# Designing a minibinder against a hemerythrin domain-containing protein

Target, a hemerythrin domain-containing protein from Gammaproteobacteria: MTTIAELHRRRRDIVETASVIDNLLTPEQLSVNAIAKVTHILLCDLCEMVTEHLAGEHKDLYPSLLTHEESSVNNMAWGLINNDKLLKPEFSQYKRKWLKDCEFQFTDAFIEDTRGVLKSLKQRMDLEKTTVIPKLEKAEIFATA

Starting binder, 63 residues: MKPKIKSKKIIKILKKIDKFLKENSDGGEYDPDDPELRKLISLFLEAAKEFLREKEKKEKKKQ

A model of the two together, with the target as the first chain:
Amino acid sequence: MTTIAELHRRRRDIVETASVIDNLLTPEQLSVNAIAKVTHILLCDLCEMVTEHLAGEHKDLYPSLLTHEESSVNNMAWGLINNDKLLKPEFSQYKRKWLKDCEFQFTDAFIEDTRGVLKSLKQRMDLEKTTVIPKLEKAEIFATA
Amino acid sequence: MKPKIKSKKIIKILKKIDKFLKENSDGGEYDPDDPELRKLISLFLEAAKEFLREKEKKEKKKQ
Repeated sequence: MTTIAELHRRRRDIVETASVIDNLLTPEQLSVNAIAKVTHILLCDLCEMVTEHLAGEHKDLYPSLLTHEESSVNNMAWGLINNDKLLKPEFSQYKRKWLKDCEFQFTDAFIEDTRGVLKSLKQRMDLEKTTVIPKLEKAEIFATA
Repeated sequence: MKPKIKSKKIIKILKKIDKFLKENSDGGEYDPDDPELRKLISLFLEAAKEFLREKEKKEKKKQ
């Protein structure tokens, strides 16, 4: 069962991992092999975390929101679903372009694309922190813990 | 060490990762899922997360 505390934990883990990656995204740092490898592995891990988080929301959260009696809760659910339609393909395309091979090259294009997907991800996680979770608490949709 | 994340713990972990990679660079491909490498990556990530949490905590105190 998903709780508000669990949603916060998953959101925080994603944001913190993304922030670590952001601090590594400079050409100078990525020229160091150890840092480049760490960055690649963390990006793969992040993509998996995001995939699991969004799948969990689809499974455990959206049904409750879509059947809720308040239209504001229903509208929030549709906002999340519409964001998924943008975010999921963005991450899938990013993974195919940069992360499918063991060989890894950092370039300006890689850095810019990575900053883009991290920005999109952080915007989604901020929406969850500032709007979604507070509304879930007010509507008492999940047990607090 | 090169990361702007300044920690003796983080620098030590990156040195171990660098050593691992150097020892495996001439013998062929190394496994991205090697258990020793994964352990070092996990240690790095957790140390870096803690560093960033402490940095944010200090920023809030200054405000």

The site is a mostly helical surface of the target. It has a nonpolar patch formed by Val20, Leu24, Ala34, Val38, Ile41 and Leu42, along with the charged residues Glu16, Lys37 and Asp45. The binder meets it with two helices and adjoining loops.

All structures and outcomes here are computed, with each effect drawn from a comparison of modelled interfaces rather than from measurement. Each mutant is built on and compared with the best design so far, called the parent.

## Leu45→Arg + Lys49→Arg

On the binder's second helix, Leu45 lies against the target's Thr17, Val20 and Leu42, and Lys49 rests on the target's Glu16. The predicted interaction between the target and this mutant is essentially unaffected.

Arg45 keeps only the contact with Leu42, while Arg49 forms a salt bridge with Glu16. The new charge pair may offset the lost packing. The parent stays.

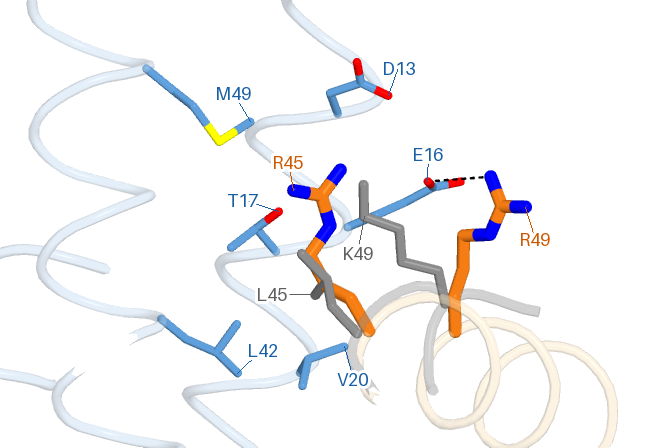
Leu45→Arg + Lys49→Arg near the target's Glu16, Thr17, Val20 and Leu42, with old side chains in gray, new ones in orange and target residues in blue. These views use one predicted model apiece and draw its polar contacts as dashes; the text counts only contacts that most of the models share.

## Leu14→Gln + Phe44→Ile

Binder Leu14, on the first helix, grazes the target's Ala34, Ile35 and Val38. Phe44, on the second, sits against the target's Leu24, Val38 and Leu42. With these replacements, the modelled complex seems far more loosely bound.

Gln14 makes no lasting contact, Ile44 moves to the target's Val20, and the binder shifts its pose. A polar group beside the nonpolar patch, a smaller β-branched residue within it, or both could be responsible. The pair is discarded.

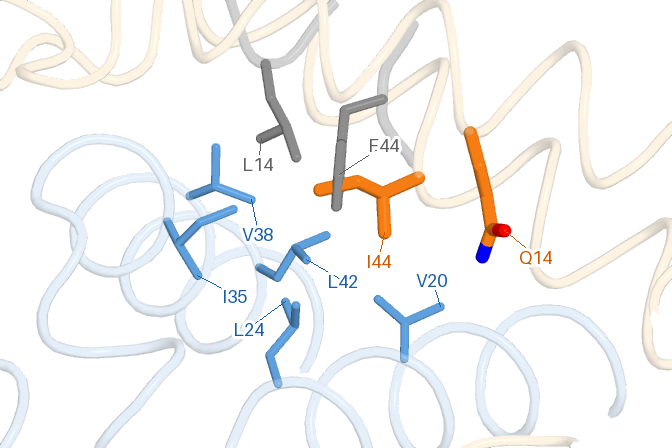
Leu14→Gln + Phe44→Ile with the target's Val20, Leu24, Ile35, Val38 and Leu42.

## Phe44→Leu

Here the binder's Phe44 alone is replaced, removing the ring that spans the target's Leu24, Val38 and Leu42. The binder bearing leucine is predicted to perform like the parent.

Leu44 holds only Val38, so an aromatic ring does not seem essential. This does not settle the previous result, since isoleucine has a different shape and came with a second change. Phe44 stays.

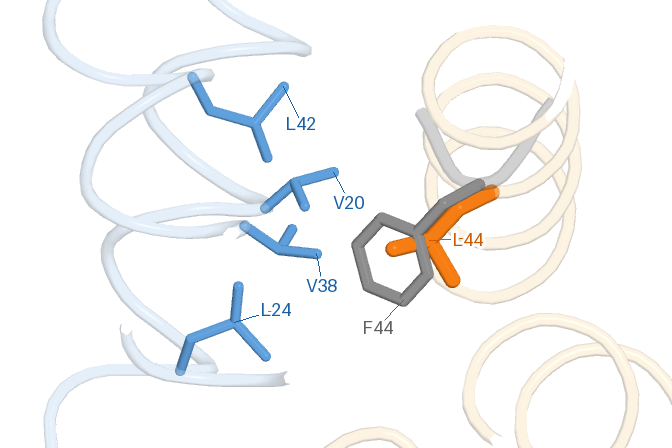
Phe44→Leu among the target's Val20, Leu24, Val38 and Leu42.

## Ile17→Gln

Ile17, on the binder's first helix, contacts the target's Ala34 and Val38. Glutamine here appears inconsequential for predicted binding.

Gln17 makes a hydrogen bond to the backbone of Ala34, which plausibly makes up for the lost nonpolar contact. The parent keeps Ile17.

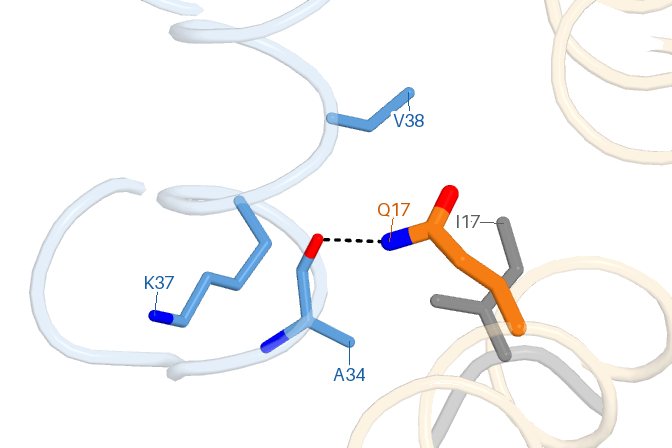
Ile17→Gln beside the target's Ala34, Lys37 and Val38.

## Leu37→Phe + Leu52→Phe

Both leucines are on the binder's second helix, with Leu37 against the target's Ile41 and Leu52 against its Ser19 and Val20. The computed affinity conferred by the two phenylalanines roughly equals that of the parent.

Phe37 still meets Ile41, and Phe52 lies on the target's Asn23 instead. There seems to be room for larger nonpolar side chains but no net reward, and neither is kept.

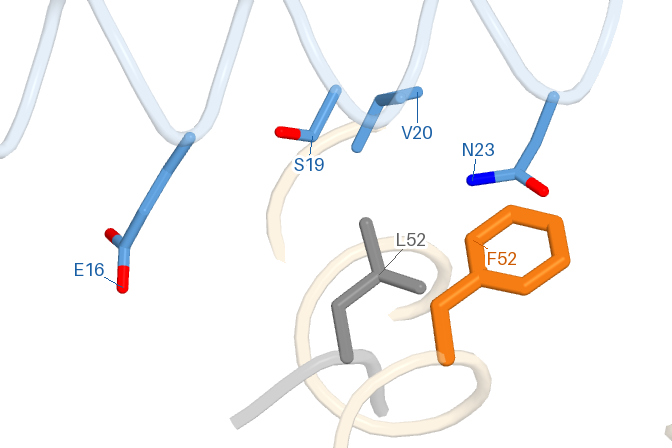
Leu52→Phe near the target's Glu16, Ser19, Val20 and Asn23.

## Arg38→Leu + Arg53→Gln

These arginines of the binder's second helix form salt bridges with the target, Arg38 with Asp45 and Arg53 with Glu16. With both replaced, the binder ends up binding worse in the prediction.

Leu38 has no stable partner and Gln53 only brushes Glu16, although the binder's Lys49 now pairs with that glutamate. Giving up both arginine bridges at once is a plausible cause, but the cost cannot be assigned to either. The parent is retained.

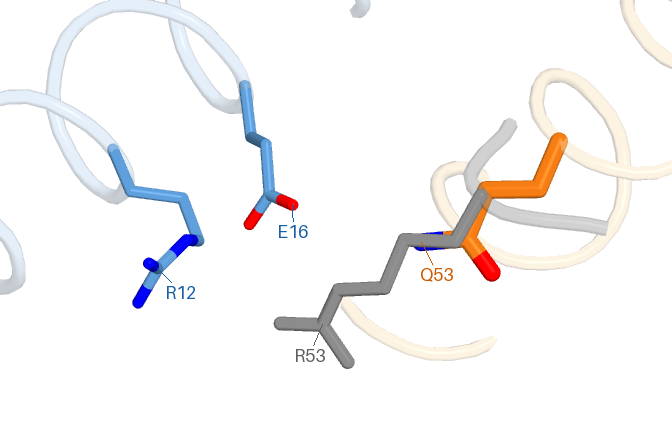
Arg53→Gln with the target's Arg12 and Glu16.

## Leu37→Arg

The binder's Leu37, which covers the target's Ile41, is now replaced on its own. The predicted interaction with the target suffers severely.

The mutant cannot be placed reliably on the target, so its contacts are unknown. Since leucine and phenylalanine both fit, the likely problem is a charge at a spot that calls for a nonpolar group. Leu37 stays.

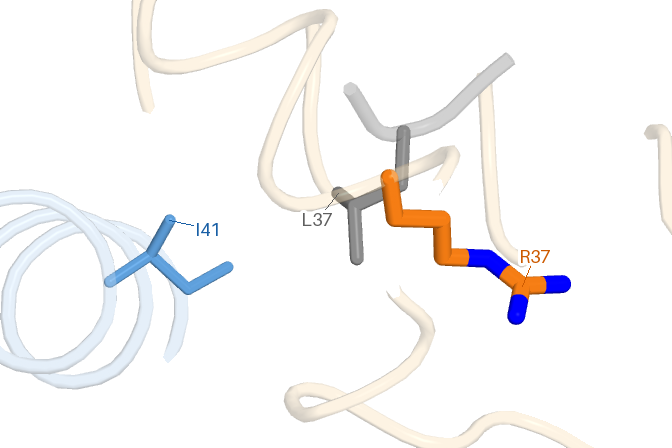
Leu37→Arg by the target's Ile41, with the mutant laid onto the parent's pose.

## Leu52→Arg + Arg53→His

Binder Leu52 rests on the target's Ser19 and Val20, while neighboring Arg53 pairs with the target's Glu16. With these replacements, the modelled complex seems about as tightly bound.

Arg52 takes over the salt bridge to Glu16 and lies along Ser19 and the target's Asn23. His53 hydrogen-bonds to Glu16. The positive charge has moved by one position, which may explain the even result. The parent is unchanged.

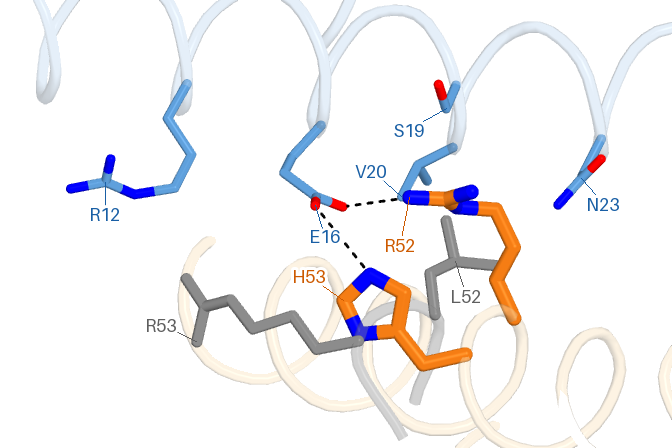
Leu52→Arg + Arg53→His near the target's Glu16, Ser19, Val20 and Asn23.

## Arg38→Tyr

This replacement removes the binder arginine that bridges to the target's Asp45. The binder bearing Tyr38 is expected to perform much like the parent.

The tyrosine finds no consistent partner. Elsewhere, the binder's Lys2 pairs with the target's Asp22 but also approaches the like charge of its Arg115. The Asp45 bridge seems dispensable while the rest of the second helix is intact. Tyr38 is not adopted.

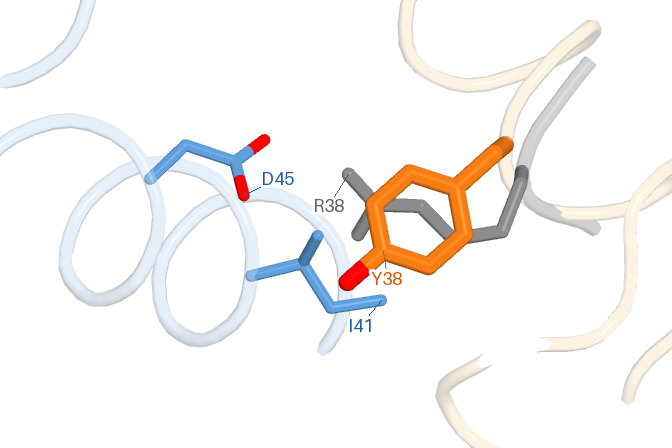
Arg38→Tyr beside the target's Ile41 and Asp45.

## Lys2→Pro

Lys2, in the binder's N-terminal loop, makes only glancing contact with the target's Glu28. Proline here appears beneficial to predicted binding.

Pro2 has no persistent contact with the target, so contacts do not explain the gain. Proline restricts the backbone and might steady the loop, or removing the charge might help. This mutant becomes the parent.

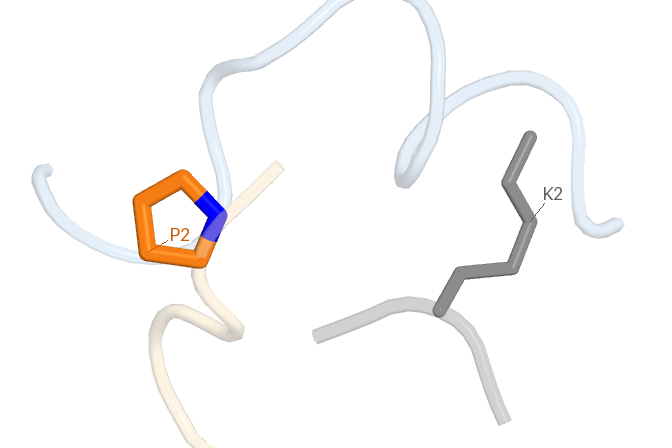
Lys2→Pro, with the old binder laid onto the new pose and no target residue close enough to draw.

## Ile17→Val + Glu29→Arg

In the new parent, binder Ile17 touches the target's Val38, and Glu29, in the loop between the binder's helices, has no regular partner. The predicted affinity conferred by this pair is level with the parent's.

Val17 still reaches Val38, and Arg29 only skims the target's Cys102. The shorter side chain apparently suffices, and the reversed charge finds nothing to pair with. Neither is carried forward.

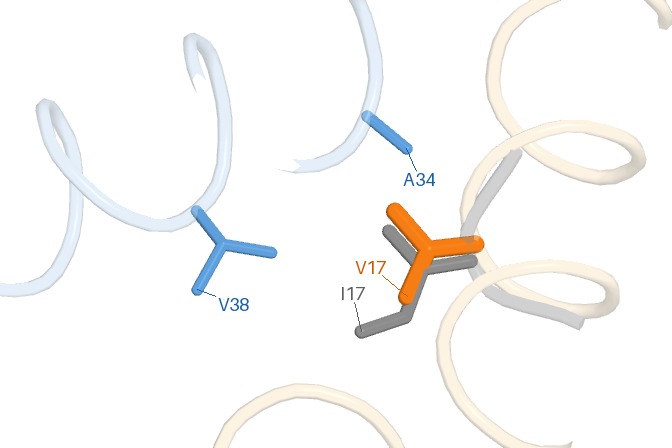
Ile17→Val with the target's Ala34 and Val38.

## Arg53→Tyr

Binder Arg53 forms a salt bridge with the target's Glu16. With tyrosine in its place, the binder is predicted to bind about as well as before.

Tyr53 does not engage the target in any lasting way. As with Arg38, losing this one bridge seems tolerable, perhaps because water competes for exposed charges and limits their worth. Arg53 stays.

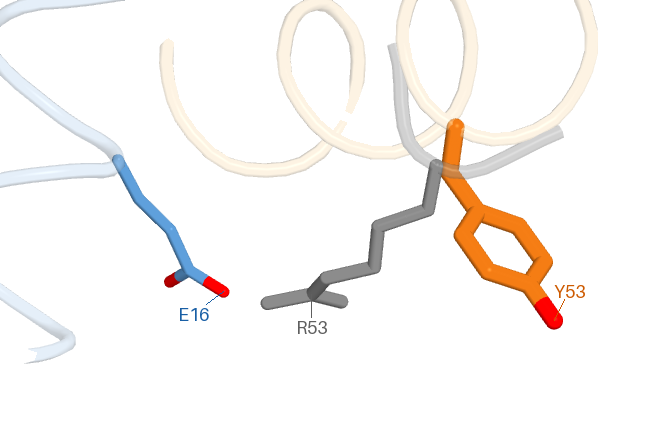
Arg53→Tyr beside the target's Glu16.

## Gly28→Asn

Gly28, in the binder's connecting loop, makes a backbone hydrogen bond to the target's Lys37. The computed interaction between the target and the asparagine mutant is largely unaffected.

The hydrogen bond disappears and Asn28 forms nothing in its place, suggesting that the bond contributes little. The parent keeps its glycine.

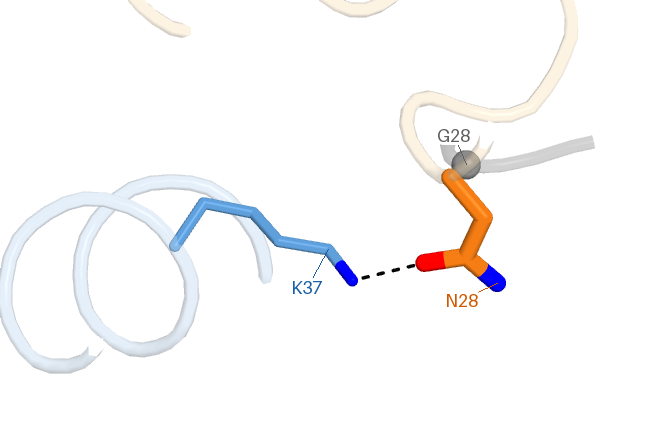
Gly28→Asn near the target's Lys37.

## Asp18→Glu

Asp18, on the binder's first helix, leans on the target's Ala34. With glutamate, the modelled complex seems about as tightly bound.

Glu18 only grazes Ala34, and the hydrogen bond from binder Gly28 to the target's Lys37 is lost. A longer acid probably has little to gain from an alanine, and it is not kept.

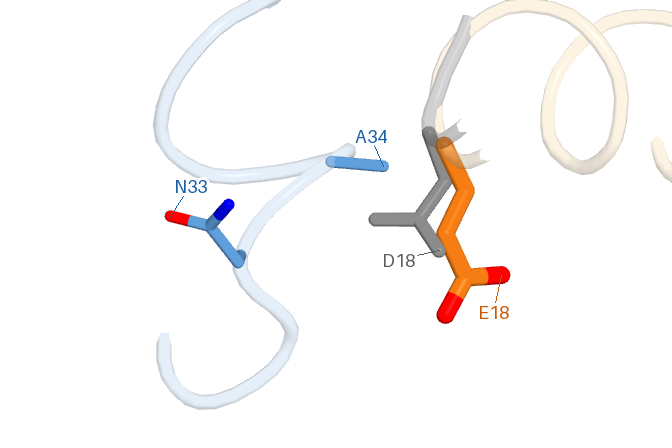
Asp18→Glu beside the target's Asn33 and Ala34.

## Met1→Gly + Ile41→Val

The binder's Met1 has no settled contact with the target. Its Ile41, on the second helix, sits against the target's Val38 and Ile41. The binder bearing both replacements is predicted to outperform the parent.

Gly1 also stays clear of the target. Val41 keeps the target's Ile41 and trades Val38 for Leu42, while the Gly28 hydrogen bond to the target's Lys37 drops out. The smaller side chain may let the helix sit more snugly, but neither replacement is tested alone, so neither can take the credit. Both pass into the new parent.

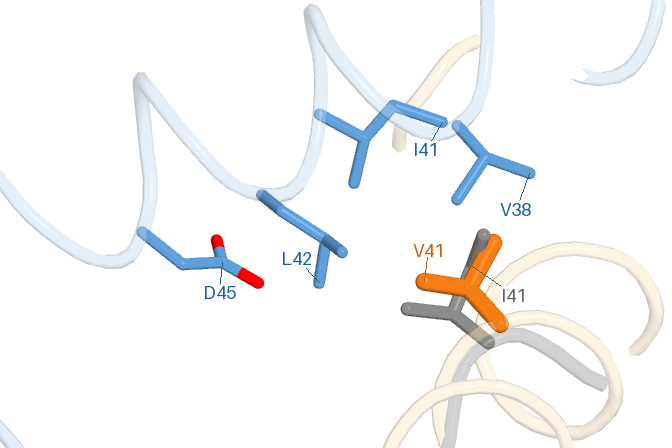
Ile41→Val among the target's Val38, Ile41, Leu42 and Asp45.

## Gly28→Asn, revisited

In this parent, binder Gly28 has just a faint contact with the target's Glu103. Asparagine again appears inconsequential for predicted binding.

Asn28 brushes the target's Lys37 and Glu103 without forming a firm bond, which fits a position at the margin of the interface. Gly28 stays.

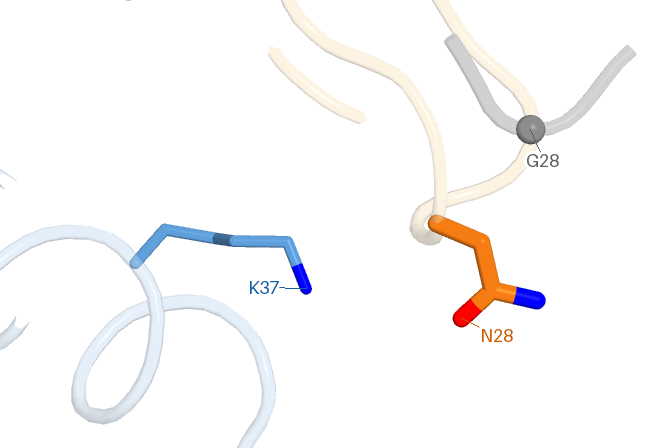
Gly28→Asn near the target's Lys37, with the old binder laid onto the new pose.

## Asp18→Glu, revisited

Binder Asp18 now only skims the target's Ala34. The expected affinity conferred by glutamate about matches that of the parent.

Glu18 makes the same light contact, so its extra methylene seems to reach nothing useful. Asp18 stays.

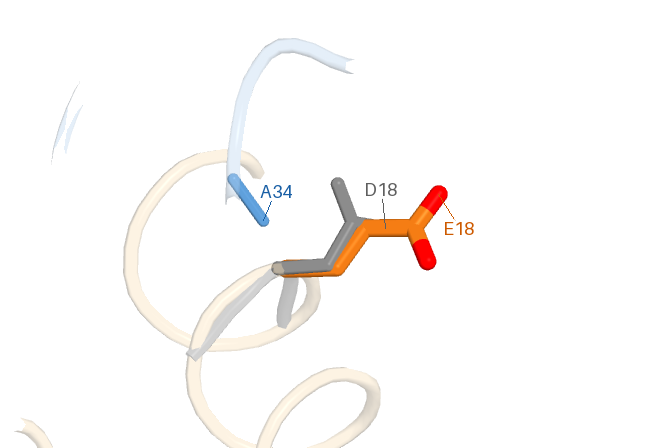
Asp18→Glu next to the target's Ala34.

## Leu52→Met + Arg53→Glu

Binder Leu52 lies on the target's Ser19 and Val20, and Arg53 bridges to the target's Glu16. With this pair, the binder ends up with weaker predicted binding.

Met52 keeps both contacts and adds the target's Asn23, while Glu53 brings a negative charge close to Glu16. Repulsion is the likelier cause, given that uncharged tyrosine at 53 is tolerated, though the methionine is not tested separately. The parent stands.

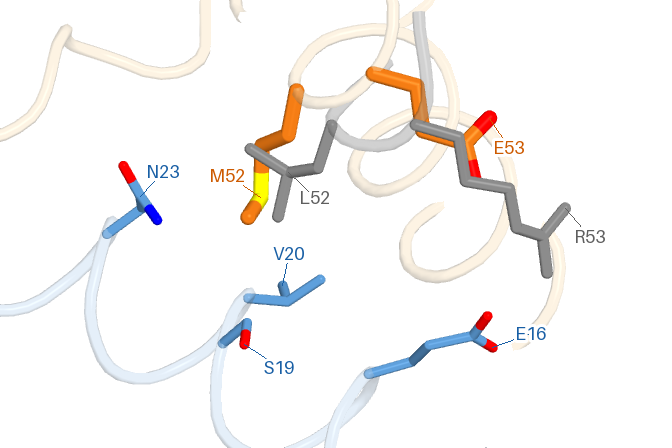
Leu52→Met + Arg53→Glu near the target's Glu16, Ser19, Val20 and Asn23.

## The resulting design

The best design overall: GPPKIKSKKIIKILKKIDKFLKENSDGGEYDPDDPELRKLVSLFLEAAKEFLREKEKKEKKKQ

It carries Met1→Gly + Lys2→Pro + Ile41→Val and is predicted to bind far better than the starting binder, with a confidently modelled interface. In this complex the binder's N-terminal loop lies along the target: Pro2 touches Thr26, Lys4 forms a salt bridge with Glu28, and Ile5 rests on Val20 and Asn23.

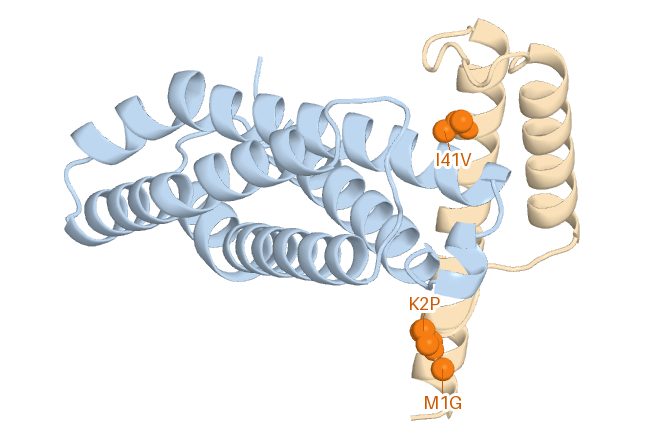
The whole final complex, with the target in pale blue, the binder in pale orange and the side chains that differ from the start as orange spheres.

## What the target wants from a binder

The predictions favor a helix that lays nonpolar side chains across the target's Val20, Leu24, Val38, Ile41 and Leu42, here from binder positions 37, 41, 44, 45, 48 and 52. Position 37 takes leucine or phenylalanine, 44 takes phenylalanine or leucine, and the best design has valine at 41. Positions 45 and 52 accept arginine in mutants that also make a new salt bridge to the target's Glu16.

On the first helix, binder Leu14, Ile17 and Leu21 cover the target's Ala34, Ile35, Lys37 and Val38, with valine or glutamine also acceptable at 17. Arginines at binder positions 38 and 53 complement the target's Asp45 and Glu16, though either seems expendable alone. Proline is favored over lysine at binder position 2, while the replacements tried at 18, 28 and 29 make little difference.

The predictions argue against arginine at binder position 37, against combining Gln14 with Ile44, against replacing both bridging arginines at once and, probably, against an acidic residue facing the target's Glu16.